A methionine in a helix of the carrier domain-containing protein from Myxococcota lay at the heart of the site studied here, with a phenylalanine and several leucines nearby and acidic residues around the rim. The binder was a nanobody of 119 residues, numbered sequentially along its chain rather than by an antibody scheme. All structures and outcomes were computed, not measured.

Target sequence: MSSELETQVTTLVAETIHESTGLEVDLTPETALIDEGYLDSLTVLQLFAKLQESFEIELDMDDLTEESFGSTKGIAALVAERRG

Starting nanobody: QVKLEESGGGLVQAGRSLRLSCAASEHLDHIFLMGWFRQAPGKERESVAVITTQYDITSYADSVKGRFTISRDNAKKTLYLQMNSLKPEDTAVYYCAALDIGPKLSTSWGQGTQVTVSS

Predicted starting complex, target first:
């Protein structure tokens, strides 16, 4: 069940990176998004909006941390926590 | 770490406007992402408007689209929120926030400014 959410989030993040930068990336839930430089400010802004819309959650600026946004696994864990 | 100070809040009648200001201790183009957030009594803090460091890309909460405008003046190191057609449901403490991406992500918050919209 958490694996399905990780897959959904990994797909959403890869699509958002492609939309914002044109790069086609192969992500796994463990890929180091921040360390590898995949997250520029446009991508983060778009992810902030898309995650709230797609999963019907509220995110705060404090949610944008290495623990949460360092990987799609971390983002999925954040989404799961906010859903309830 | 950047220091942020909000101003411009107050009591206003529904249908009127306010302009919030957020003065930053550093140049804004050194900041990864900035935004305005608000917290109404009994509610979670929510995003209102966010802007990239390039400042040609913005994102707004659906509840404020068409009424609120985020902008900046880099020379004054100031972020603005123009709030038009205010409604009682806009009543909240408004916070300015900045996300920096140095060796790691860090967030700075202002102390908040109260906006109260009377019917």
């Amino acid at each position: 069940m958490s694996s399905e959410l990780e897959t959904q989030v990994t797909t959403l993040v890869a699509e958002t990176i492609h939309e914002s930068t044109g790069l086609e990336v192969d992500l796994t839930p463990e890929t180091a998004l921040i360390d590898e430089g995949y997250l520029d400010s446009l991508t983060v802004l778009q992810l902030f909006a898309k995650l709230q819309e797609s999963f019907e959650i509220e995110l705060d600026m404090d949610d944008l941390t290495e623990e949460s946004f360092g990987s799609t696994k971390g983002i999925a864990a954040l989404v799961a926590e906010r859903r309830g | 770490q950047v220091k942020l100070e909000e101003s411009g809040g107050g009591l206003v009648q529904a249908g009127r406007s306010l302009r919030l200001s957020c003065a930053a201790s550093e140049h804004l183009d050194h900041i990864f992402l900035m935004g305005w957030f608000r917290q109404a009594p009994g509610k979670e803090r929510e995003s209102v408007a966010v802007i990239t460091t390039q400042y040609d890309i913005t994102s707004y909460a659906d509840s404020v689209k068409g009424r609120f405008t985020i902008s900046r003046d880099n020379a004054k190191k100031t972020l603005y929120l123009q709030m038009n057609s205010l409604k009682p449901e806009d009543t909240a403490v408004y916070y300015c926030a900045a996300l920096d991406i140095g060796p790691k992500l860090s967030t700075s918050w202002g102390q908040g400014t109260q906006v109260t919209v009377s019917s």

In the starting model, binder residues F37, A97, L99, T107 and W109 surrounded target M61. CDR1 and CDR2 faced the target helix bearing S41 and L45, while the tip of CDR3 reached target E66. Each mutant was made from the current lead, initially this design, and compared with it.

## Mutant 1: T52I/K104R

The main point about T52I/K104R was that it greatly weakened the predicted interaction. Binder T52, in CDR2, had rested against target S41 and L45, and K104, in CDR3, against E66. Isoleucine may have been too bulky or too nonpolar beside the serine, but the mutant could not be placed reliably, and the pair could not separate the two edits.

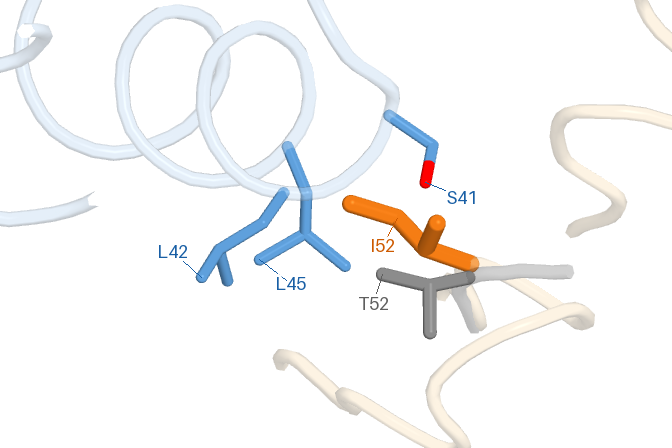
T52I, overlaid on the earlier design's pose near target S41, L42 and L45, with the old side chain gray, the new one orange and target residues blue. Each close-up shows one of several predicted models, with close polar atoms joined by dashes; a bond that most other predictions lack is treated as absent in the text.

## Mutant 2: K104R

Predicted binding, given K104R alone, stayed level. Arginine kept both the positive charge and the contact with target E66. The edit was not retained, but its neutrality pointed to T52I as the likely liability in the previous mutant.

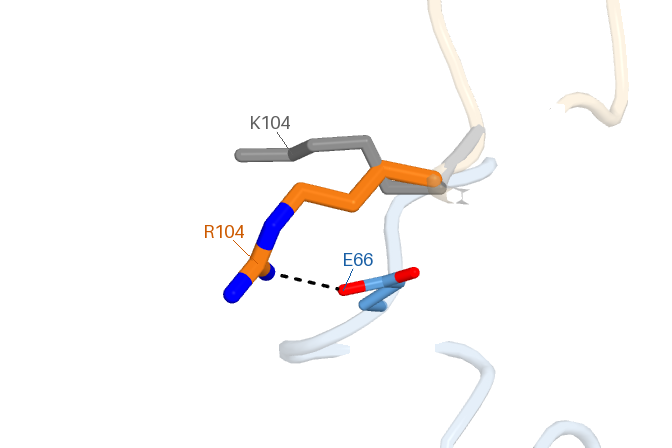
K104R beside target E66.

## Mutant 3: S59A

What S59A produced was weaker predicted binding. The CDR2 serine had lain against target L45, and removing its hydroxyl left the binder's position uncertain. That contact did not explain the loss, since alanine would ordinarily suit a neighboring leucine.

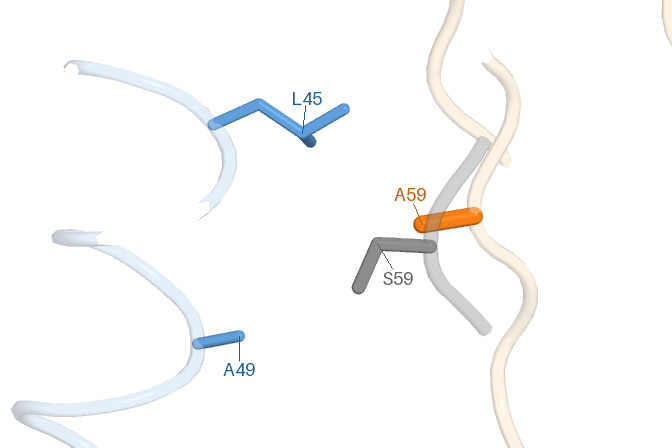
S59A with target L45 and A49.

## Mutant 4: A97V

It seemed that A97V was inconsequential for modelled binding. Valine, at the base of CDR3, touched target M61 as alanine had, while binder L33 lost contact with L45 and V50 with F48. Any benefit of the added bulk may have been offset by those losses, and alanine stayed.

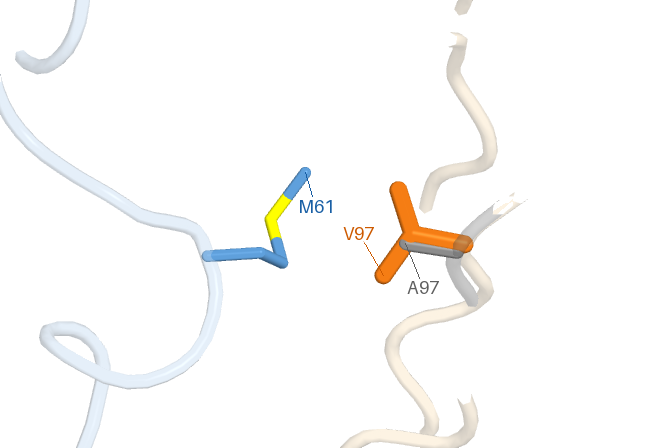
A97V beside target M61.

## Mutant 5: K104H

According to the model, K104H probably left recognition of the target intact. Histidine preserved the contact with target E66 and added a hydrogen bond to it, yet did not displace the current lead. A polar bond at the rim may earn little because water competes for the same groups.

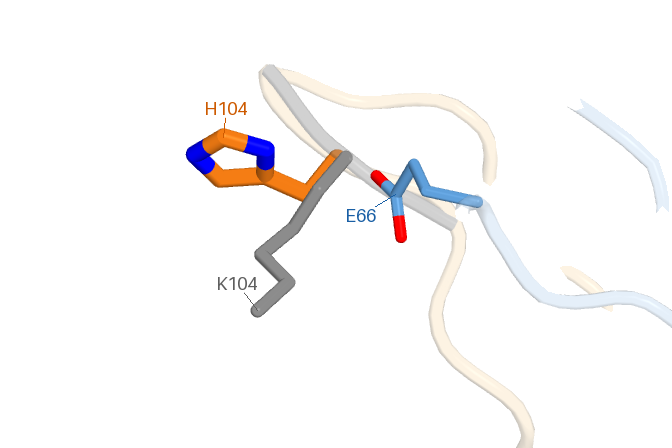
K104H beside target E66.

## Mutant 6: F32S/I57R

The double edit F32S/I57R weakened the computed interaction. Binder F32, in CDR1, had covered target D40, S41 and V44, and I57, in CDR2, had met L42. Both edits replaced hydrophobic packing with a polar side chain, and no dependable arrangement emerged. Either could have been responsible.

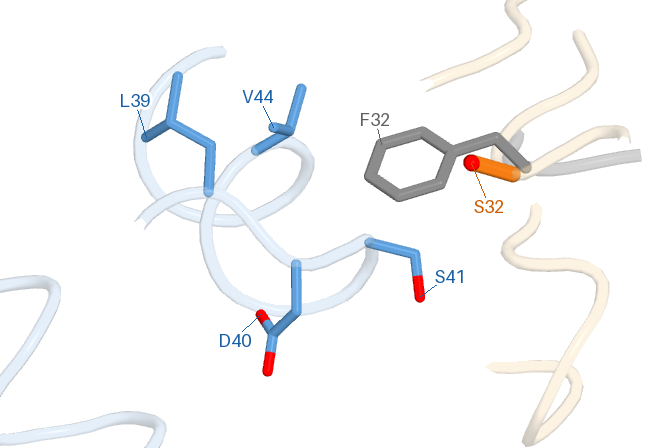
F32S with target L39, D40, S41 and V44.

## Mutant 7: F32A/T52L

With F32A/T52L, predicted binding dropped. Alanine removed the ring that had covered target D40, S41 and V44, while leucine put a larger nonpolar group where threonine had met S41 and L45. The complex was too uncertain to show whether lost packing, crowding or both were involved.

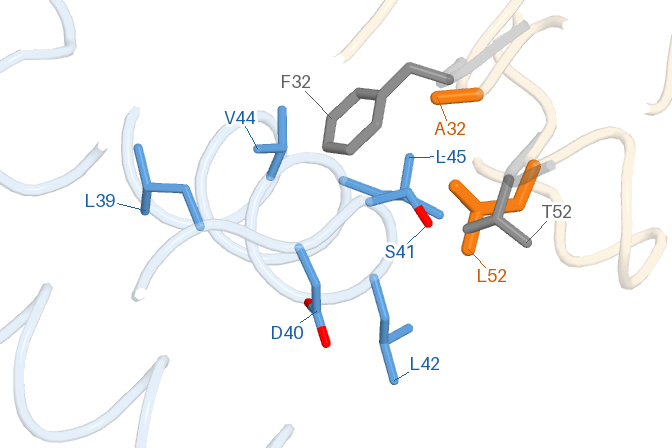
F32A/T52L with target L39, D40, S41, L42, V44 and L45.

## Mutant 8: V50M

V50M produced tighter binding in the prediction. Valine at this CDR2 position had touched target L45 and F48, whereas methionine gave up L45, kept F48 and reached M61. Its longer, flexible side chain plausibly filled hydrophobic space beyond the reach of valine. This mutant became the current lead.

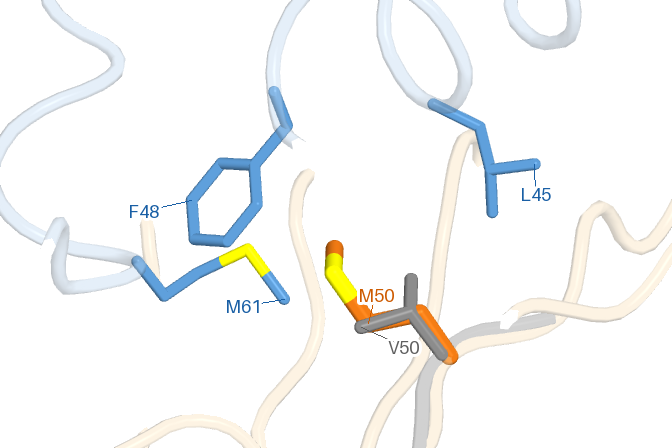
V50M with target L45, F48 and M61.

## Mutant 9: L33P/L99V

L33P/L99V appeared strongly unfavorable to modelled binding. In the current lead, CDR1 residue L33 contacted target L45, and CDR3 residue L99 contacted L64. Proline could have distorted the backbone and valine could have fallen short of its partner, but without a credible model of the complex neither explanation could be preferred.

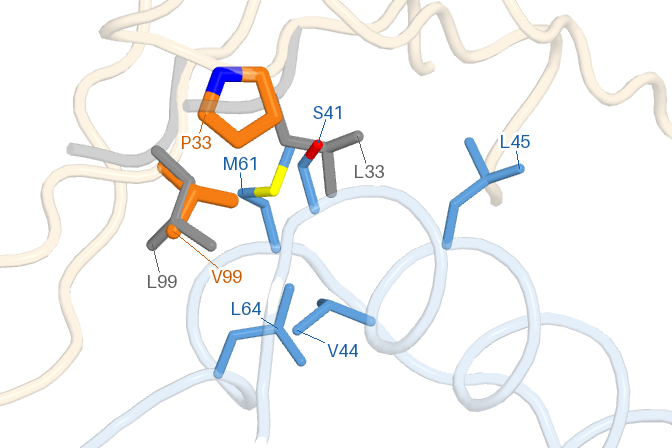
L33P/L99V, overlaid on the earlier design's pose near target S41, V44, L45, M61 and L64.

## Mutant 10: I57V

In the model, I57V probably enhanced recognition of the target. Isoleucine had touched target L42, and the smaller valine touched both L42 and L45. Binder M50 also gained contact with L45, although L105 lost its backbone hydrogen bond to E66. Removing a methyl group may have let CDR2 settle closer to the helix while remaining hydrophobic. I57V joined V50M in the current lead.

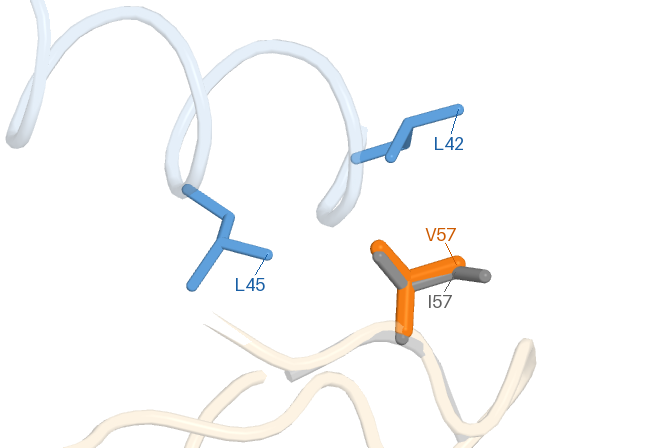
I57V with target L42 and L45.

## Mutant 11: T52S/K104R

The notable feature of T52S/K104R was that it strengthened the predicted interaction. Serine relinquished threonine's contact with target L45 but formed a hydrogen bond to S41. Binder Y55 gained a hydrogen bond to D40, and the backbone bond from L105 to E66 returned. Arginine, like the lysine before it, only grazed E66.

Because K104R alone had been neutral earlier, T52S was the likelier source of the gain. A small hydroxyl-bearing residue seemed to suit the space beside S41, consistent with the poorer mutants carrying isoleucine or leucine there. Both edits were carried forward.

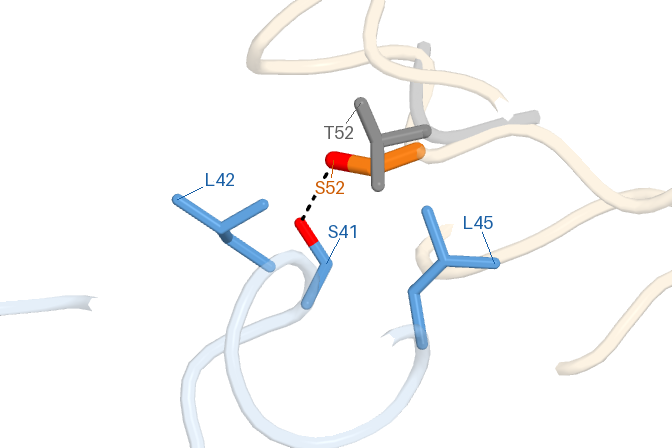
T52S with target S41, L42 and L45.

## Mutant 12: R104H

Computed binding held steady with R104H. Histidine, like arginine, made only glancing contact with target E66, suggesting that a full positive charge mattered little here. Arginine remained.

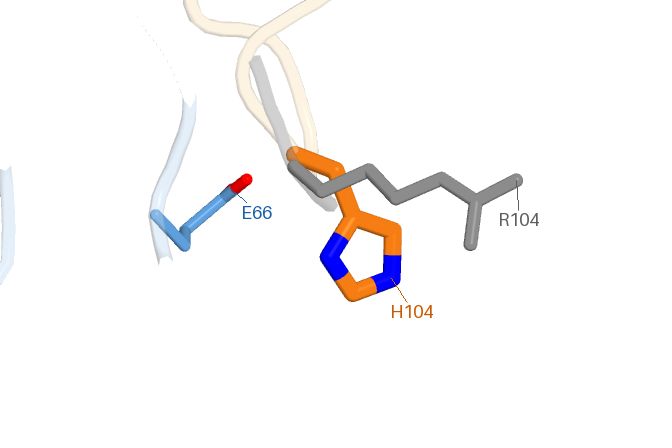
R104H beside target E66.

## Mutant 13: F32A

The result of F32A alone was weaker predicted binding. Where phenylalanine had spanned target D40, S41 and V44, alanine merely brushed S41. Binder I101 picked up a contact with V44, apparently without compensating. This isolated the value of the large side chain, whose removal may also have hurt the F32S/I57R and F32A/T52L mutants.

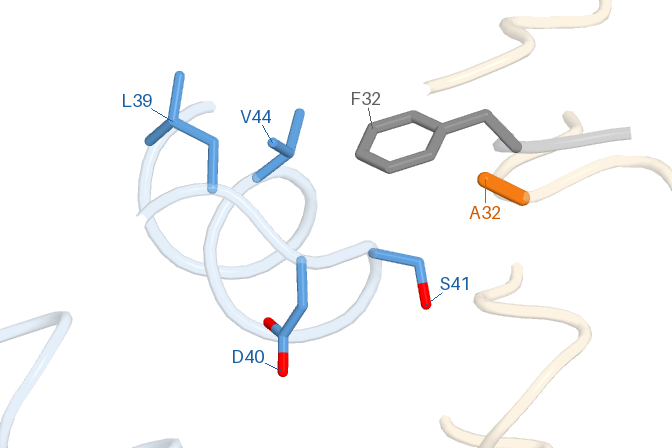
F32A with target L39, D40, S41 and V44.

## Mutant 14: Q54Y/L99I

Placed in the current lead, Q54Y/L99I seemed highly unfavorable to predicted binding. Glutamine in CDR2 had only skimmed target S41, and tyrosine found no consistent partner. Isoleucine at 99 retained leucine's contacts with M61 and L64. These small differences did not account for so large a loss, and neither edit was tested alone.

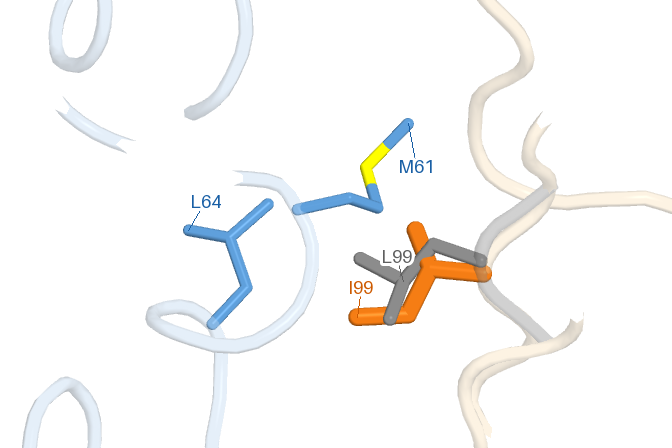
L99I with target M61 and L64.

## Mutant 15: R104K

By the model's account, R104K probably left recognition unchanged. Lysine lay more fully against target E66 than arginine had, to no evident advantage, and the current lead stood. Since this reversion kept T52S, it supported serine as the source of the gain from T52S/K104R.

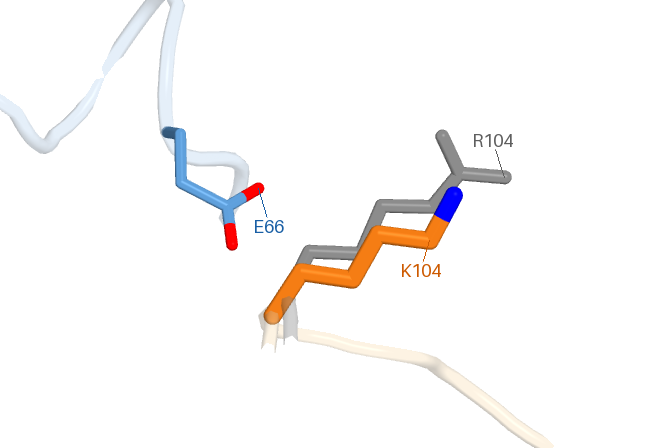
R104K beside target E66.

## Mutant 16: G35K

G35K severely weakened the computed interaction. This CDR1 glycine lay just within touching distance of target M61, and with lysine in its place the binder had no well-defined position. A long, charged side chain probably could not be accommodated where hydrophobic residues gathered around the methionine.

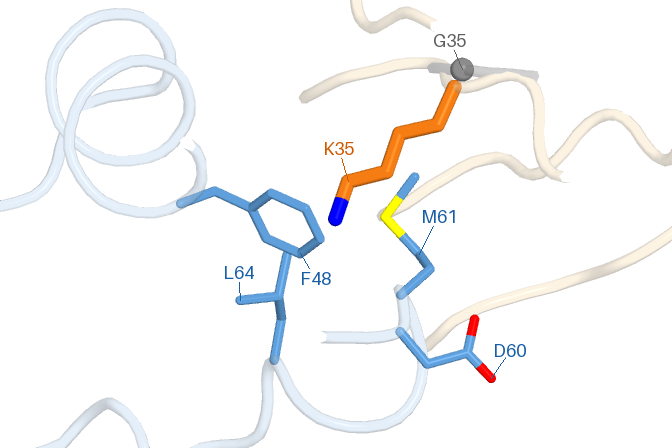
G35K, overlaid on the earlier design's pose near target F48, D60, M61 and L64.

## Mutant 17: R104Y

Given R104Y, predicted binding remained about the same. Tyrosine made the same marginal contact with target E66 as arginine, and binder L105 lost its backbone hydrogen bond to that residue. Position 104 thus tolerated both basic and aromatic side chains, and the edit was not adopted.

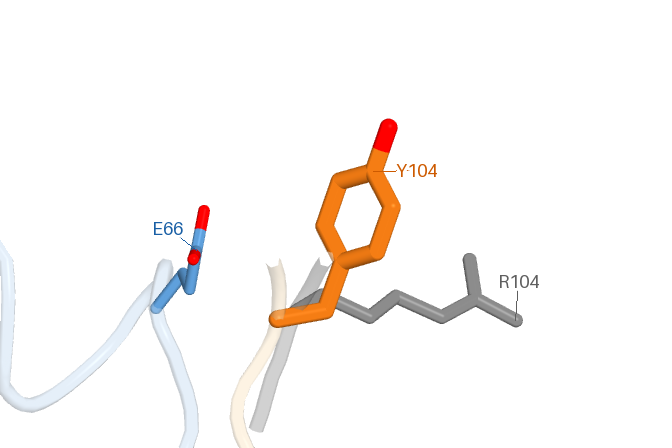
R104Y beside target E66.

## Preferences of the target

The best design carried V50M/T52S/I57V/K104R. It was predicted to bind far better than the starting nanobody, with a confidently modelled interface.

Final nanobody: QVKLEESGGGLVQAGRSLRLSCAASEHLDHIFLMGWFRQAPGKERESVAMISTQYDVTSYADSVKGRFTISRDNAKKTLYLQMNSLKPEDTAVYYCAALDIGPRLSTSWGQGTQVTVSS

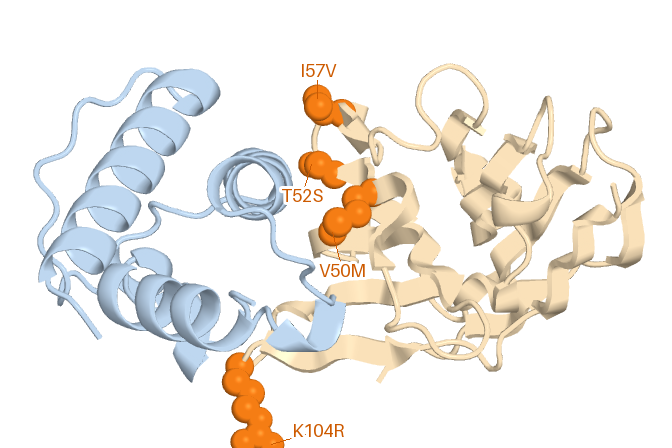
The final complex, with the target pale blue, the binder pale orange and the side chains that differ from the start as orange spheres.

The predictions favored hydrophobic enclosure of target M61 and F48, with a long, flexible methionine at binder position 50 alongside F37, L99 and W109. Along the helix from S41 to L45, they favored a large aromatic residue at 32, a compact hydrophobe at 57, and serine at both 52 and 59, with S52 hydrogen-bonded to target S41. Polar contacts bordered this core: binder R45 formed salt bridges with target D60 and D62, W109 bonded to D62, Y55 to D40, and T107 to the backbone of M61. These residues were never edited, so their individual worth remained untested.

Position 104 accepted every residue tried, and 97 accepted alanine or valine. The predictions argued against shrinking F32, removing the hydroxyl at 59, putting lysine at 35 and, less directly, placing a bulky hydrophobe at 52. They also favored retaining L33, Q54 and L99, although these were changed only in double mutants.